The starting design is an antibody Fv, a heavy and a light variable domain, with no reliably predicted way of sitting on its target, the sulfurtransferase TusA from Alphaproteobacteria. All structures and outcomes here are computed, and none has been confirmed by experiment.

Target sequence: MAIEIDTKGSNCPTPIIKTKMALKKMETGEEVRVETTDPASIVDFEEFCRATGNTLVESSEEAGVFVFIVRKTA

Starting design: VH: EVQLVQSGAEVKKPGSSVKVSCKASGGSFSETPFSWVRQAPGQGLEWMGAIIPILELANYAQKFQGRVTITADESTSTAYMELSSLRSEDTAVYYCARSSPGSSVLAYWGQGTLVTVSS VL: NFMLTQPHSVSESPGKTVTISCTRSSGNIGLSYVQWYQQRPGSAPTTVIYENNKRPSGVPDRFSGSIDSSSNSASLTISGLKTEDEADYYCQSHIGMGLTTVFGGGTKLTVL

Computed backbone of the complex, before any changes:
Amino acid sequence: MAIEIDTKGSNCPTPIIKTKMALKKMETGEEVRVETTDPASIVDFEEFCRATGNTLVESSEEAGVFVFIVRKTA
Amino acid sequence: EVQLVQSGAEVKKPGSSVKVSCKASGGSFSETPFSWVRQAPGQGLEWMGAIIPILELANYAQKFQGRVTITADESTSTAYMELSSLRSEDTAVYYCARSSPGSSVLAYWGQGTLVTVSS
Amino acid sequence: NFMLTQPHSVSESPGKTVTISCTRSSGNIGLSYVQWYQQRPGSAPTTVIYENNKRPSGVPDRFSGSIDSSSNSASLTISGLKTEDEADYYCQSHIGMGLTTVFGGGTKLTVL
Repeated sequence: MAIEIDTKGSNCPTPIIKTKMALKKMETGEEVRVETTDPASIVDFEEFCRATGNTLVESSEEAGVFVFIVRKTA
Repeated sequence: EVQLVQSGAEVKKPGSSVKVSCKASGGSFSETPFSWVRQAPGQGLEWMGAIIPILELANYAQKFQGRVTITADESTSTAYMELSSLRSEDTAVYYCARSSPGSSVLAYWGQGTLVTVSS
Repeated sequence: NFMLTQPHSVSESPGKTVTISCTRSSGNIGLSYVQWYQQRPGSAPTTVIYENNKRPSGVPDRFSGSIDSSSNSASLTISGLKTEDEADYYCQSHIGMGLTTVFGGGTKLTVL
């Protein structure tokens, strides 16, 4: 079951903070799907996953909405 | 609105450590990056590292990796930078700087703390 | 990591326009915001441009910023130069959540 977080309209670092809070409640191997509109989020999610040891499964964009899927692997 | 007040000037001997504090007032403390930036006499700005307190994530410039520790105490709204194994080249003004909410801009700067390293 | 390269110094006469460049060595400058800081001797830096092209309250509209993706660079433009604009200027950008931050080497602006 994927958790979904809508952070459209929010700026850095809010999408990352909400993702961190969700990951704390998740089991290893579970995924969270996050929607953003801040273009800085592309690099933010890459750095966040690298720094925390979690896996960025998807990073995509359509019509100014960015979608990230993060798998808890740390 | 947002103000950053740093601890006073320090004179240190080579080989010792210094810990500079930066007390924040106004705005949210935990959700924005705090950076430490130094400036040696006559030189440019040099980023040392940053922390985002709520994420408990700190990162350091490669040059300072292993010598610098940046921490934050949410209960006192104070960020700290500790630099160890001091050398004369570490003589500089040390600034703390903080982002605007929802931004990575270093919008707010402390007054600077002069650290002089001499024998 | 990346470097931001600025000219060491620039000069221009009062009333004229100056442009200070800031070139990023790697990574796409358009995926991160660029800030510009002014620093006078003995003082902490202050922001004159944030998020590529925005001015904080109190900064005159003769200060402007821009990004050029094709040259991977940012520019600070100051028109109608005044003697009070004489200062050091630094560009700054970041990677990710602002946990990796880079300053340019600084540009000394002299107003003749």

Residues are numbered sequentially along each chain, not by an antibody scheme. Binder residues are labelled heavy or light, and each trial is compared with the parent, meaning the best design at that point.

Trial 1 is heavy G102D, in CDR-H3, which is predicted to leave the binder about as able to bind as before. A flexible glycine gives way to a short acidic side chain, but neither version settles into a dependable pose, so there are no contacts to interpret. The starting design remains the parent.

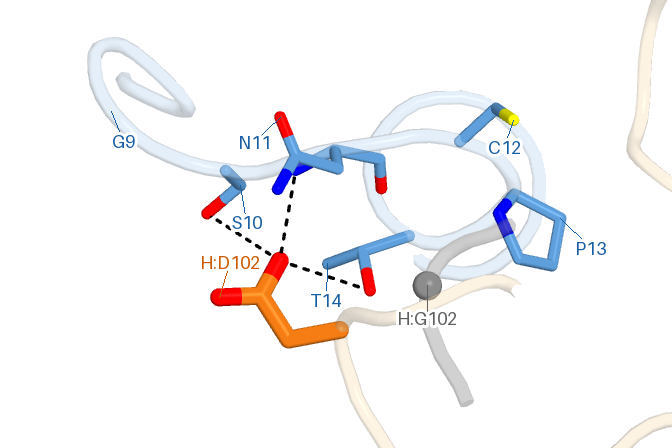
Heavy G102D, with the old side chain in gray, the new one in orange and target residues G9 through T14 in blue. Each close-up shows one of several predicted models, with close polar atoms joined by dashes; only those that persist from model to model count as bonds in the text.

Trial 2, heavy L55V in CDR-H2, brings no predicted gain or loss. Valine keeps the position hydrophobic while shortening its reach. The binder's placement is uncertain both before and after, so this says little about what the position needs, and leucine stays.

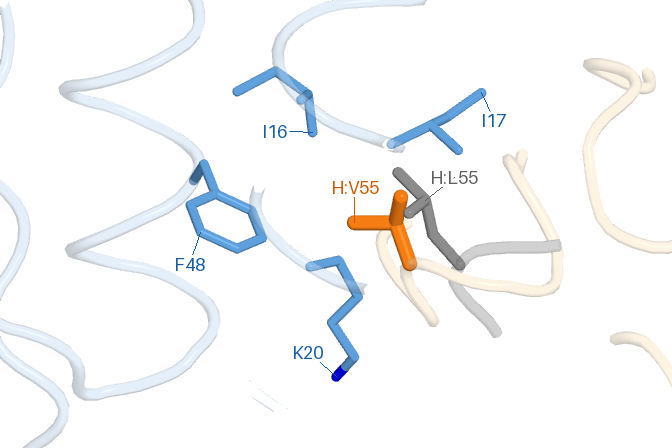
Heavy L55V, shown with target I16, I17, K20 and F48.

Trial 3 is heavy N59P, also in CDR-H2. Benchmarked against the parent, it ranks about equally for predicted binding. The asparagine has no trustworthy placement to compare with, and the proline finds no consistent partner on the target. The substitution is not kept.

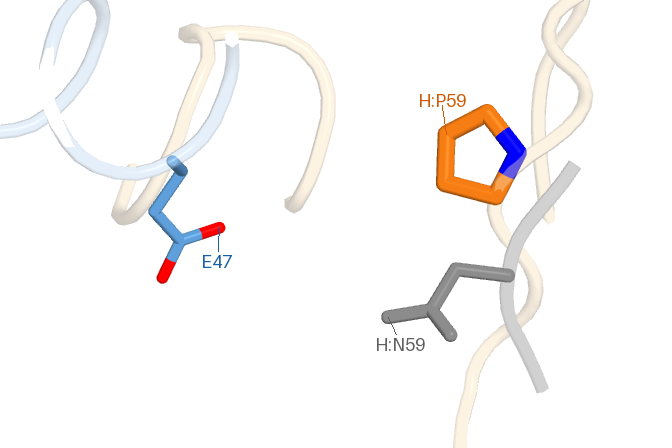
Heavy N59P, shown with target E47.

In trial 4, heavy P33I in CDR-H1, predicted engagement of the target intensifies. Direct contacts do not explain this, since the isoleucine has no steady hold on the target. Proline restricts the backbone and lacks an amide hydrogen, so replacing it may let the loop take a more suitable shape. This variant becomes the parent, and it has a pose defined well enough to read contacts from.

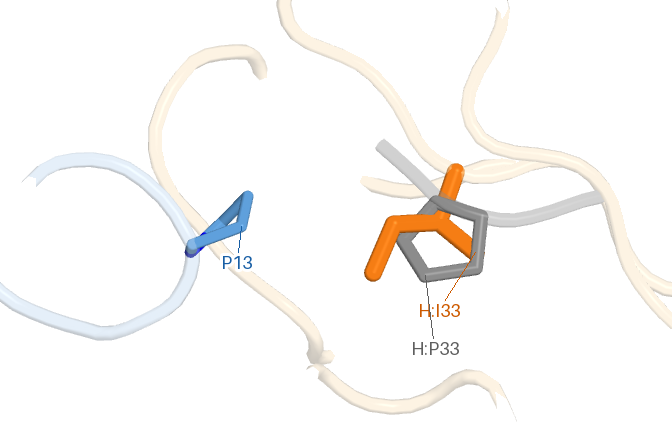
Heavy P33I, shown with target P13.

Trial 5 is heavy S104P, in CDR-H3, and against the target this form is predicted to perform on a par with the parent. Serine only grazes target C12 and P13, whereas proline rests against C12. The added packing may be too small to matter, or may be offset by a stiffer backbone. Serine stays.

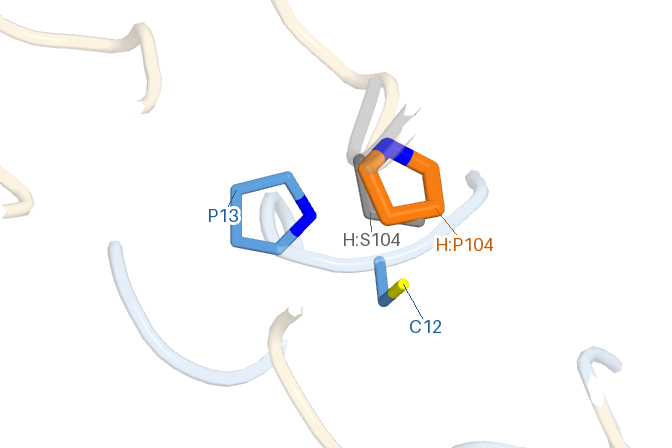
Heavy S104P, shown with target C12 and P13.

Trial 6, heavy L55N, is expected to leave the binder less able to bind. The parent's leucine lies against I16, I17 and K20 on a target helix, and its backbone hydrogen-bonds to K20. With asparagine the pose becomes uncertain. A polar amide is probably a poor partner for two isoleucines and the aliphatic stem of a lysine.

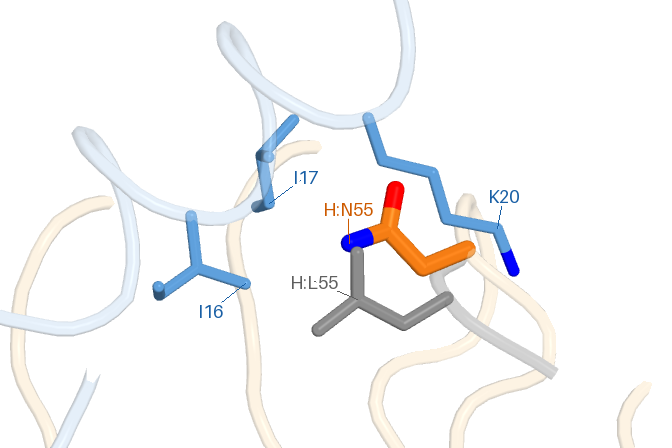
Heavy L55N, shown with target I16, I17 and K20.

Trial 7, heavy L55W, is one to drop, with far worse predicted binding. Leucine's fit against target I16, I17 and K20 again gives way to an unsettled pose. Tryptophan offers plenty of nonpolar surface, so the likely trouble is the size and shape of its rigid double ring.

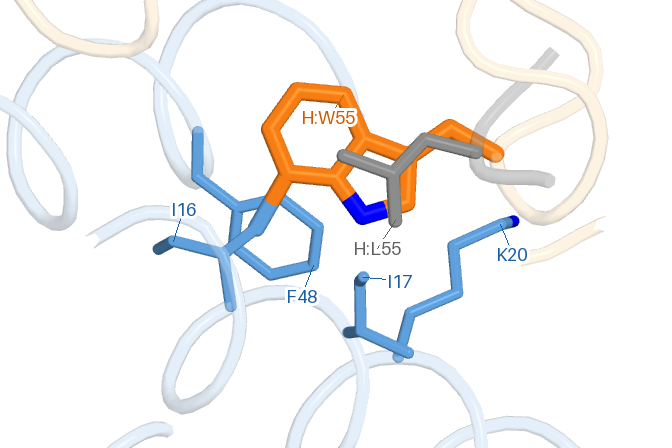
Heavy L55W, shown with target I16, I17, K20 and F48.

Trial 8 is heavy G102L, which ranks level with the parent for modelled binding. Glycine only brushes the target stretch from N11 to T14. Leucine reaches target I17, and heavy L57 picks up packing against target A51. These extra hydrophobic contacts bring no evident benefit, so the parent is unchanged.

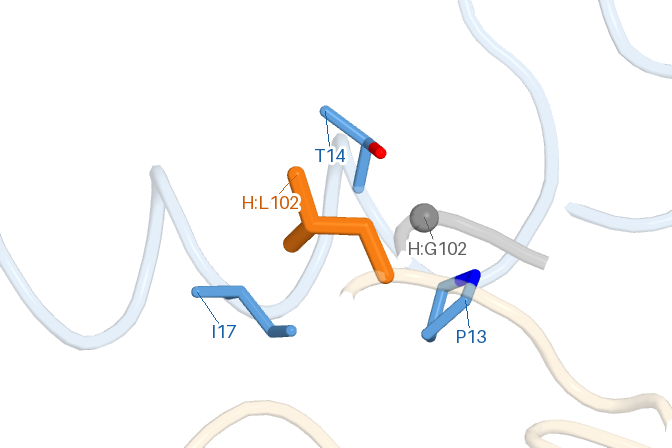
Heavy G102L, shown with target P13, T14 and I17.

In trial 9, heavy S104M, computed engagement persists essentially unchanged. Methionine leans on target C12, where serine only skims C12 and P13. Two very different side chains have now made this contact without helping, which suggests that packing here is worth little. Serine is retained.

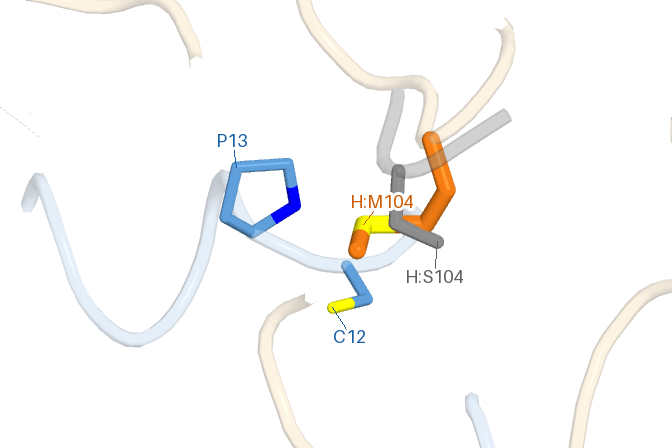
Heavy S104M, shown with target C12 and P13.

Trial 10 is heavy G102D again, now alongside heavy I33, and this form is predicted to perform better than the parent. In place of glycine's glancing contacts, aspartate packs against target S10 and N11. It hydrogen-bonds to target T14 and to the backbone of N11, while its own backbone also bonds to N11. Heavy I33 and heavy I52 both gain packing on target P13.

A short carboxylate suits this polar patch, where backbone amides and a hydroxyl can donate hydrogen bonds. The same substitution is neutral in trial 1, so its value appears to depend on heavy P33I, perhaps because the binder must first be positioned. Both are carried forward.

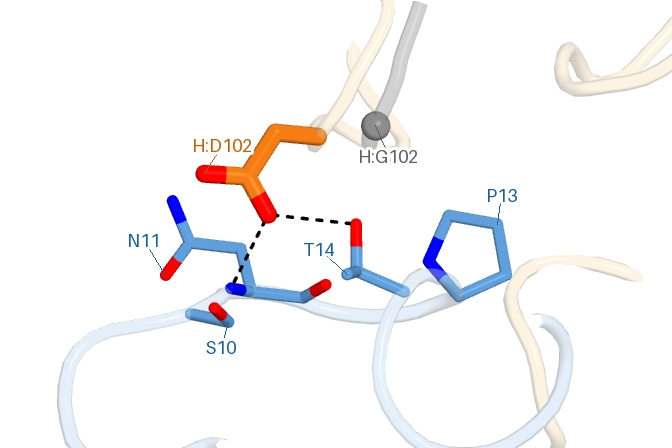
Heavy G102D, shown with target S10, N11, P13 and T14.

Trial 11, heavy S103I in CDR-H3, is predicted to leave the binder far less able to bind. The serine shares a backbone-to-backbone hydrogen bond with target C12, and with isoleucine no dependable pose remains. A bulky, beta-branched side chain may keep the two backbones from approaching closely. The substitution is discarded.

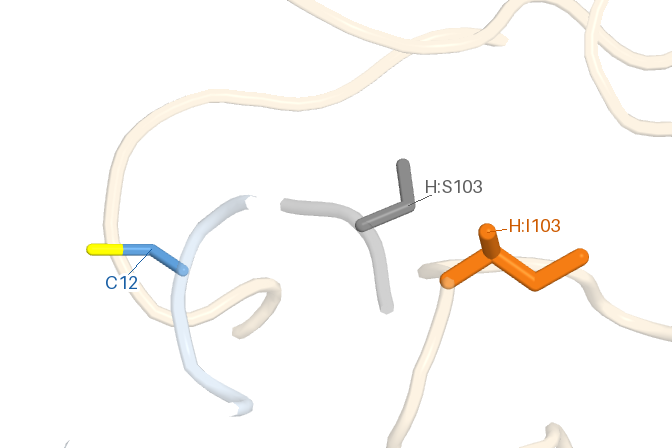
Heavy S103I, shown with target C12.

Trial 12, heavy D102K, is a drop, since it is expected to bind worse. Aspartate's packing and hydrogen bonds around target S10, N11 and T14 dwindle to faint contact with N11 and T14. Lysine is longer and its positively charged tip cannot accept hydrogen bonds, which plausibly accounts for the loss.

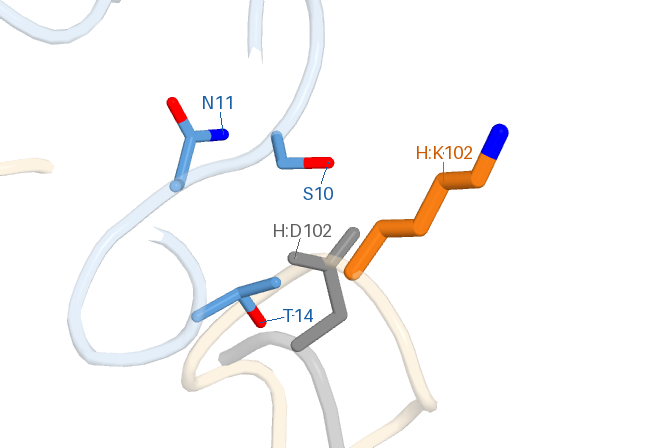
Heavy D102K, shown with target S10, N11 and T14.

Trial 13 is light M97I, in CDR-L3. Set against the parent, it ranks lower for predicted binding. Methionine nestles among target I16, D44, E47 and F48, with a backbone hydrogen bond to D44. Isoleucine bonds through its backbone to both D44 and E47 but packs only on D44. Packing also disappears between heavy L57 and target T52, and between heavy D102 and target N11. The shorter, branched side chain seems unable to reach the hydrophobic pair of target I16 and F48, so methionine stays.

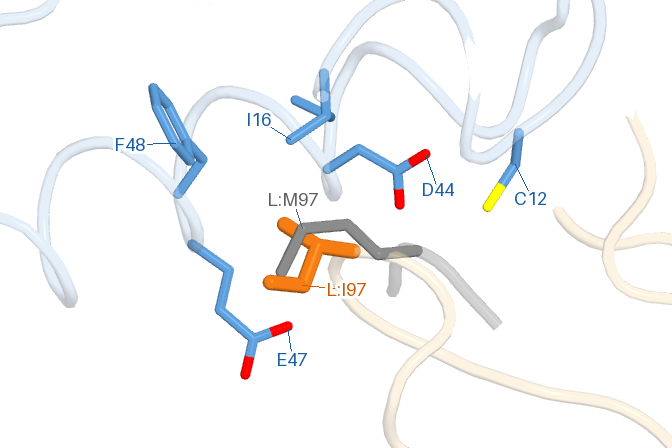
Light M97I, shown with target C12, I16, D44, E47 and F48.

In trial 14, light G96A in CDR-L3, modelled engagement strengthens. Glycine hardly meets target V43 and D44, while alanine sits against target E47. Elsewhere, light E51 in CDR-L2 gains a hydrogen bond to target N11. The methyl group may fill a small gap and also steady the loop that presents light M97. This variant becomes the parent.

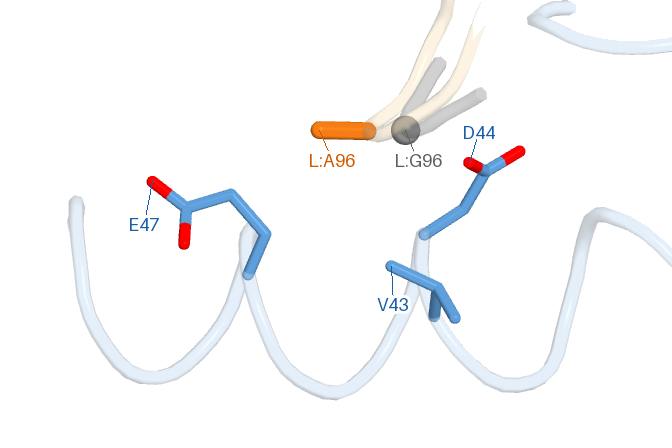
Light G96A, shown with target V43, D44 and E47.

Trial 15 is light A96R, a form predicted to perform worse than the parent. Arginine keeps the packing on target E47 and adds a salt bridge to it, so the contacts alone do not explain the decline. Possibly the ion pair fails to repay the cost of desolvating and ordering a long side chain. Alanine is kept.

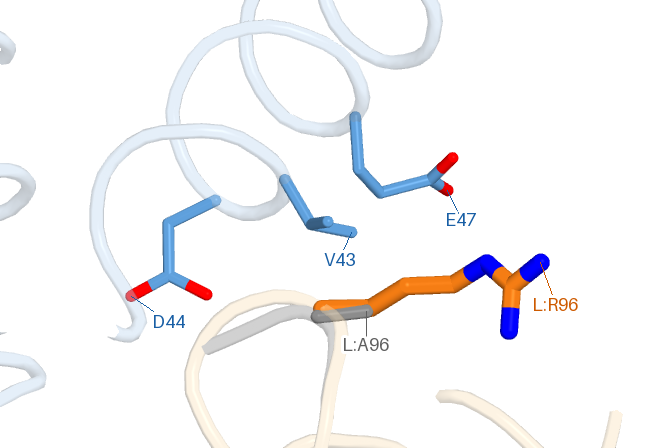
Light A96R, shown with target V43, D44 and E47.

Trial 16, heavy L55F, is expected to leave the binder much less able to bind. Phenylalanine still covers target I16, I17 and K20, but the backbone hydrogen bond to K20 goes. Heavy I54 loses its packing on target M21, and light A96 and light M97 lose theirs on target E47, although heavy S103 regains a backbone bond with target C12. The ring may be nudging the whole Fv out of position, and leucine stays.

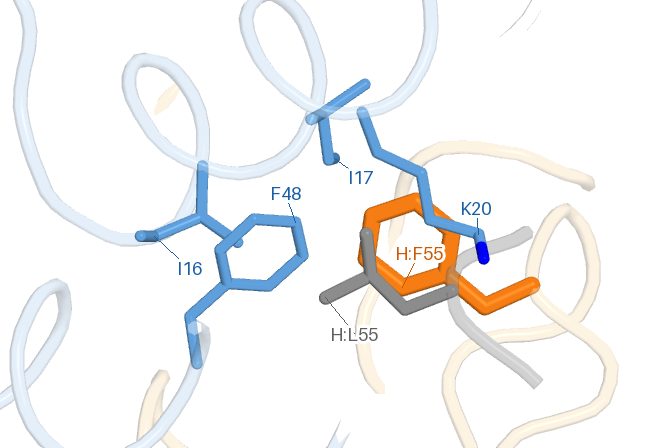
Heavy L55F, shown with target I16, I17, K20 and F48.

Trial 17, heavy D102I, is one to discard, with much weaker computed binding. Aspartate's network with target S10, N11 and T14 vanishes, and isoleucine makes no lasting contact. Heavy L57 comes off target A51, and heavy S104 trades its backbone-to-backbone bond with target C12 for one made by its side chain. A branched hydrocarbon presumably leaves this patch's polar groups without a partner.

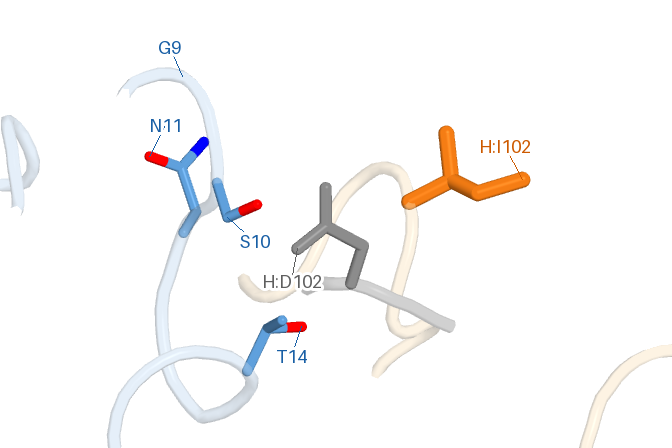
Heavy D102I, shown with target G9, S10, N11 and T14.

Trial 18 is heavy I33Y, which ranks far below the parent for predicted binding. Isoleucine presses on target P13, whereas tyrosine holds no consistent contact. Light L31 gains a backbone-to-backbone hydrogen bond with target A40, which may mean that the binder shifts to accommodate the larger ring. Isoleucine is retained.

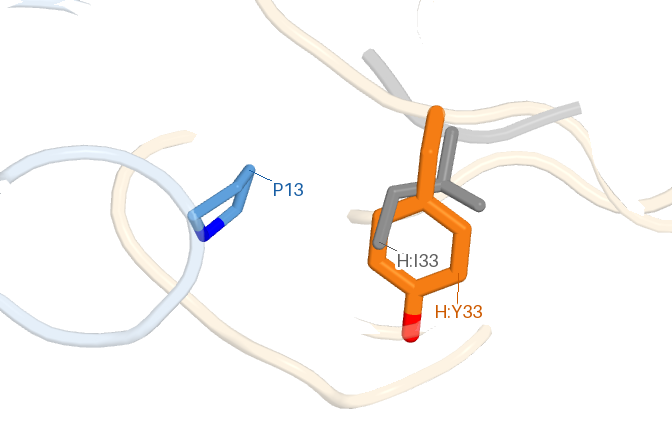
Heavy I33Y, shown with target P13.

The best design overall is heavy P33I + heavy G102D + light G96A. Its predicted binding is far better than that of the start, and its interface is modelled with moderate confidence.

Final design: VH: EVQLVQSGAEVKKPGSSVKVSCKASGGSFSETIFSWVRQAPGQGLEWMGAIIPILELANYAQKFQGRVTITADESTSTAYMELSSLRSEDTAVYYCARSSPDSSVLAYWGQGTLVTVSS VL: NFMLTQPHSVSESPGKTVTISCTRSSGNIGLSYVQWYQQRPGSAPTTVIYENNKRPSGVPDRFSGSIDSSSNSASLTISGLKTEDEADYYCQSHIAMGLTTVFGGGTKLTVL

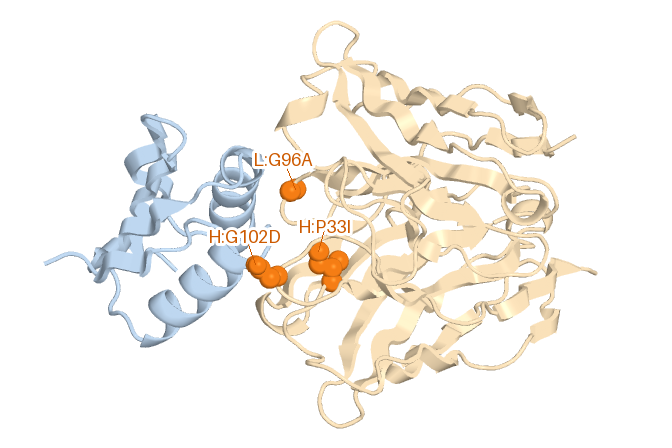
The whole final complex, with the target in pale blue, the binder in pale orange and the side chains that differ from the start as orange spheres.

On this target's hydrophobic surface, the predictions favor medium-sized aliphatic side chains. Heavy I33 and heavy I52 cover target P13, heavy I54 meets target I17 and M21, heavy L55 lies across target I16, I17 and K20, and heavy L57 reaches target A51 and T52. Light 97 does better with methionine's long, flexible reach toward target I16 and F48 than with isoleucine, and light 96 with a small alanine against target E47.

The polar patch around target S10, N11 and T14 calls for hydrogen-bond acceptors, chiefly aspartate at heavy 102, with light E51 also bonding to N11. Serines at heavy 103 and 104 suit the close backbone approach to target C12, though heavy 104 tolerates proline and methionine in the earlier parent where they are tried.

The predictions argue against aromatic rings at heavy 33 and 55, asparagine at heavy 55, lysine or hydrophobic residues in place of the heavy 102 aspartate, and isoleucine at heavy 103. They also disfavor arginine at light 96 despite its salt bridge, so an added contact is not enough reason to keep a substitution.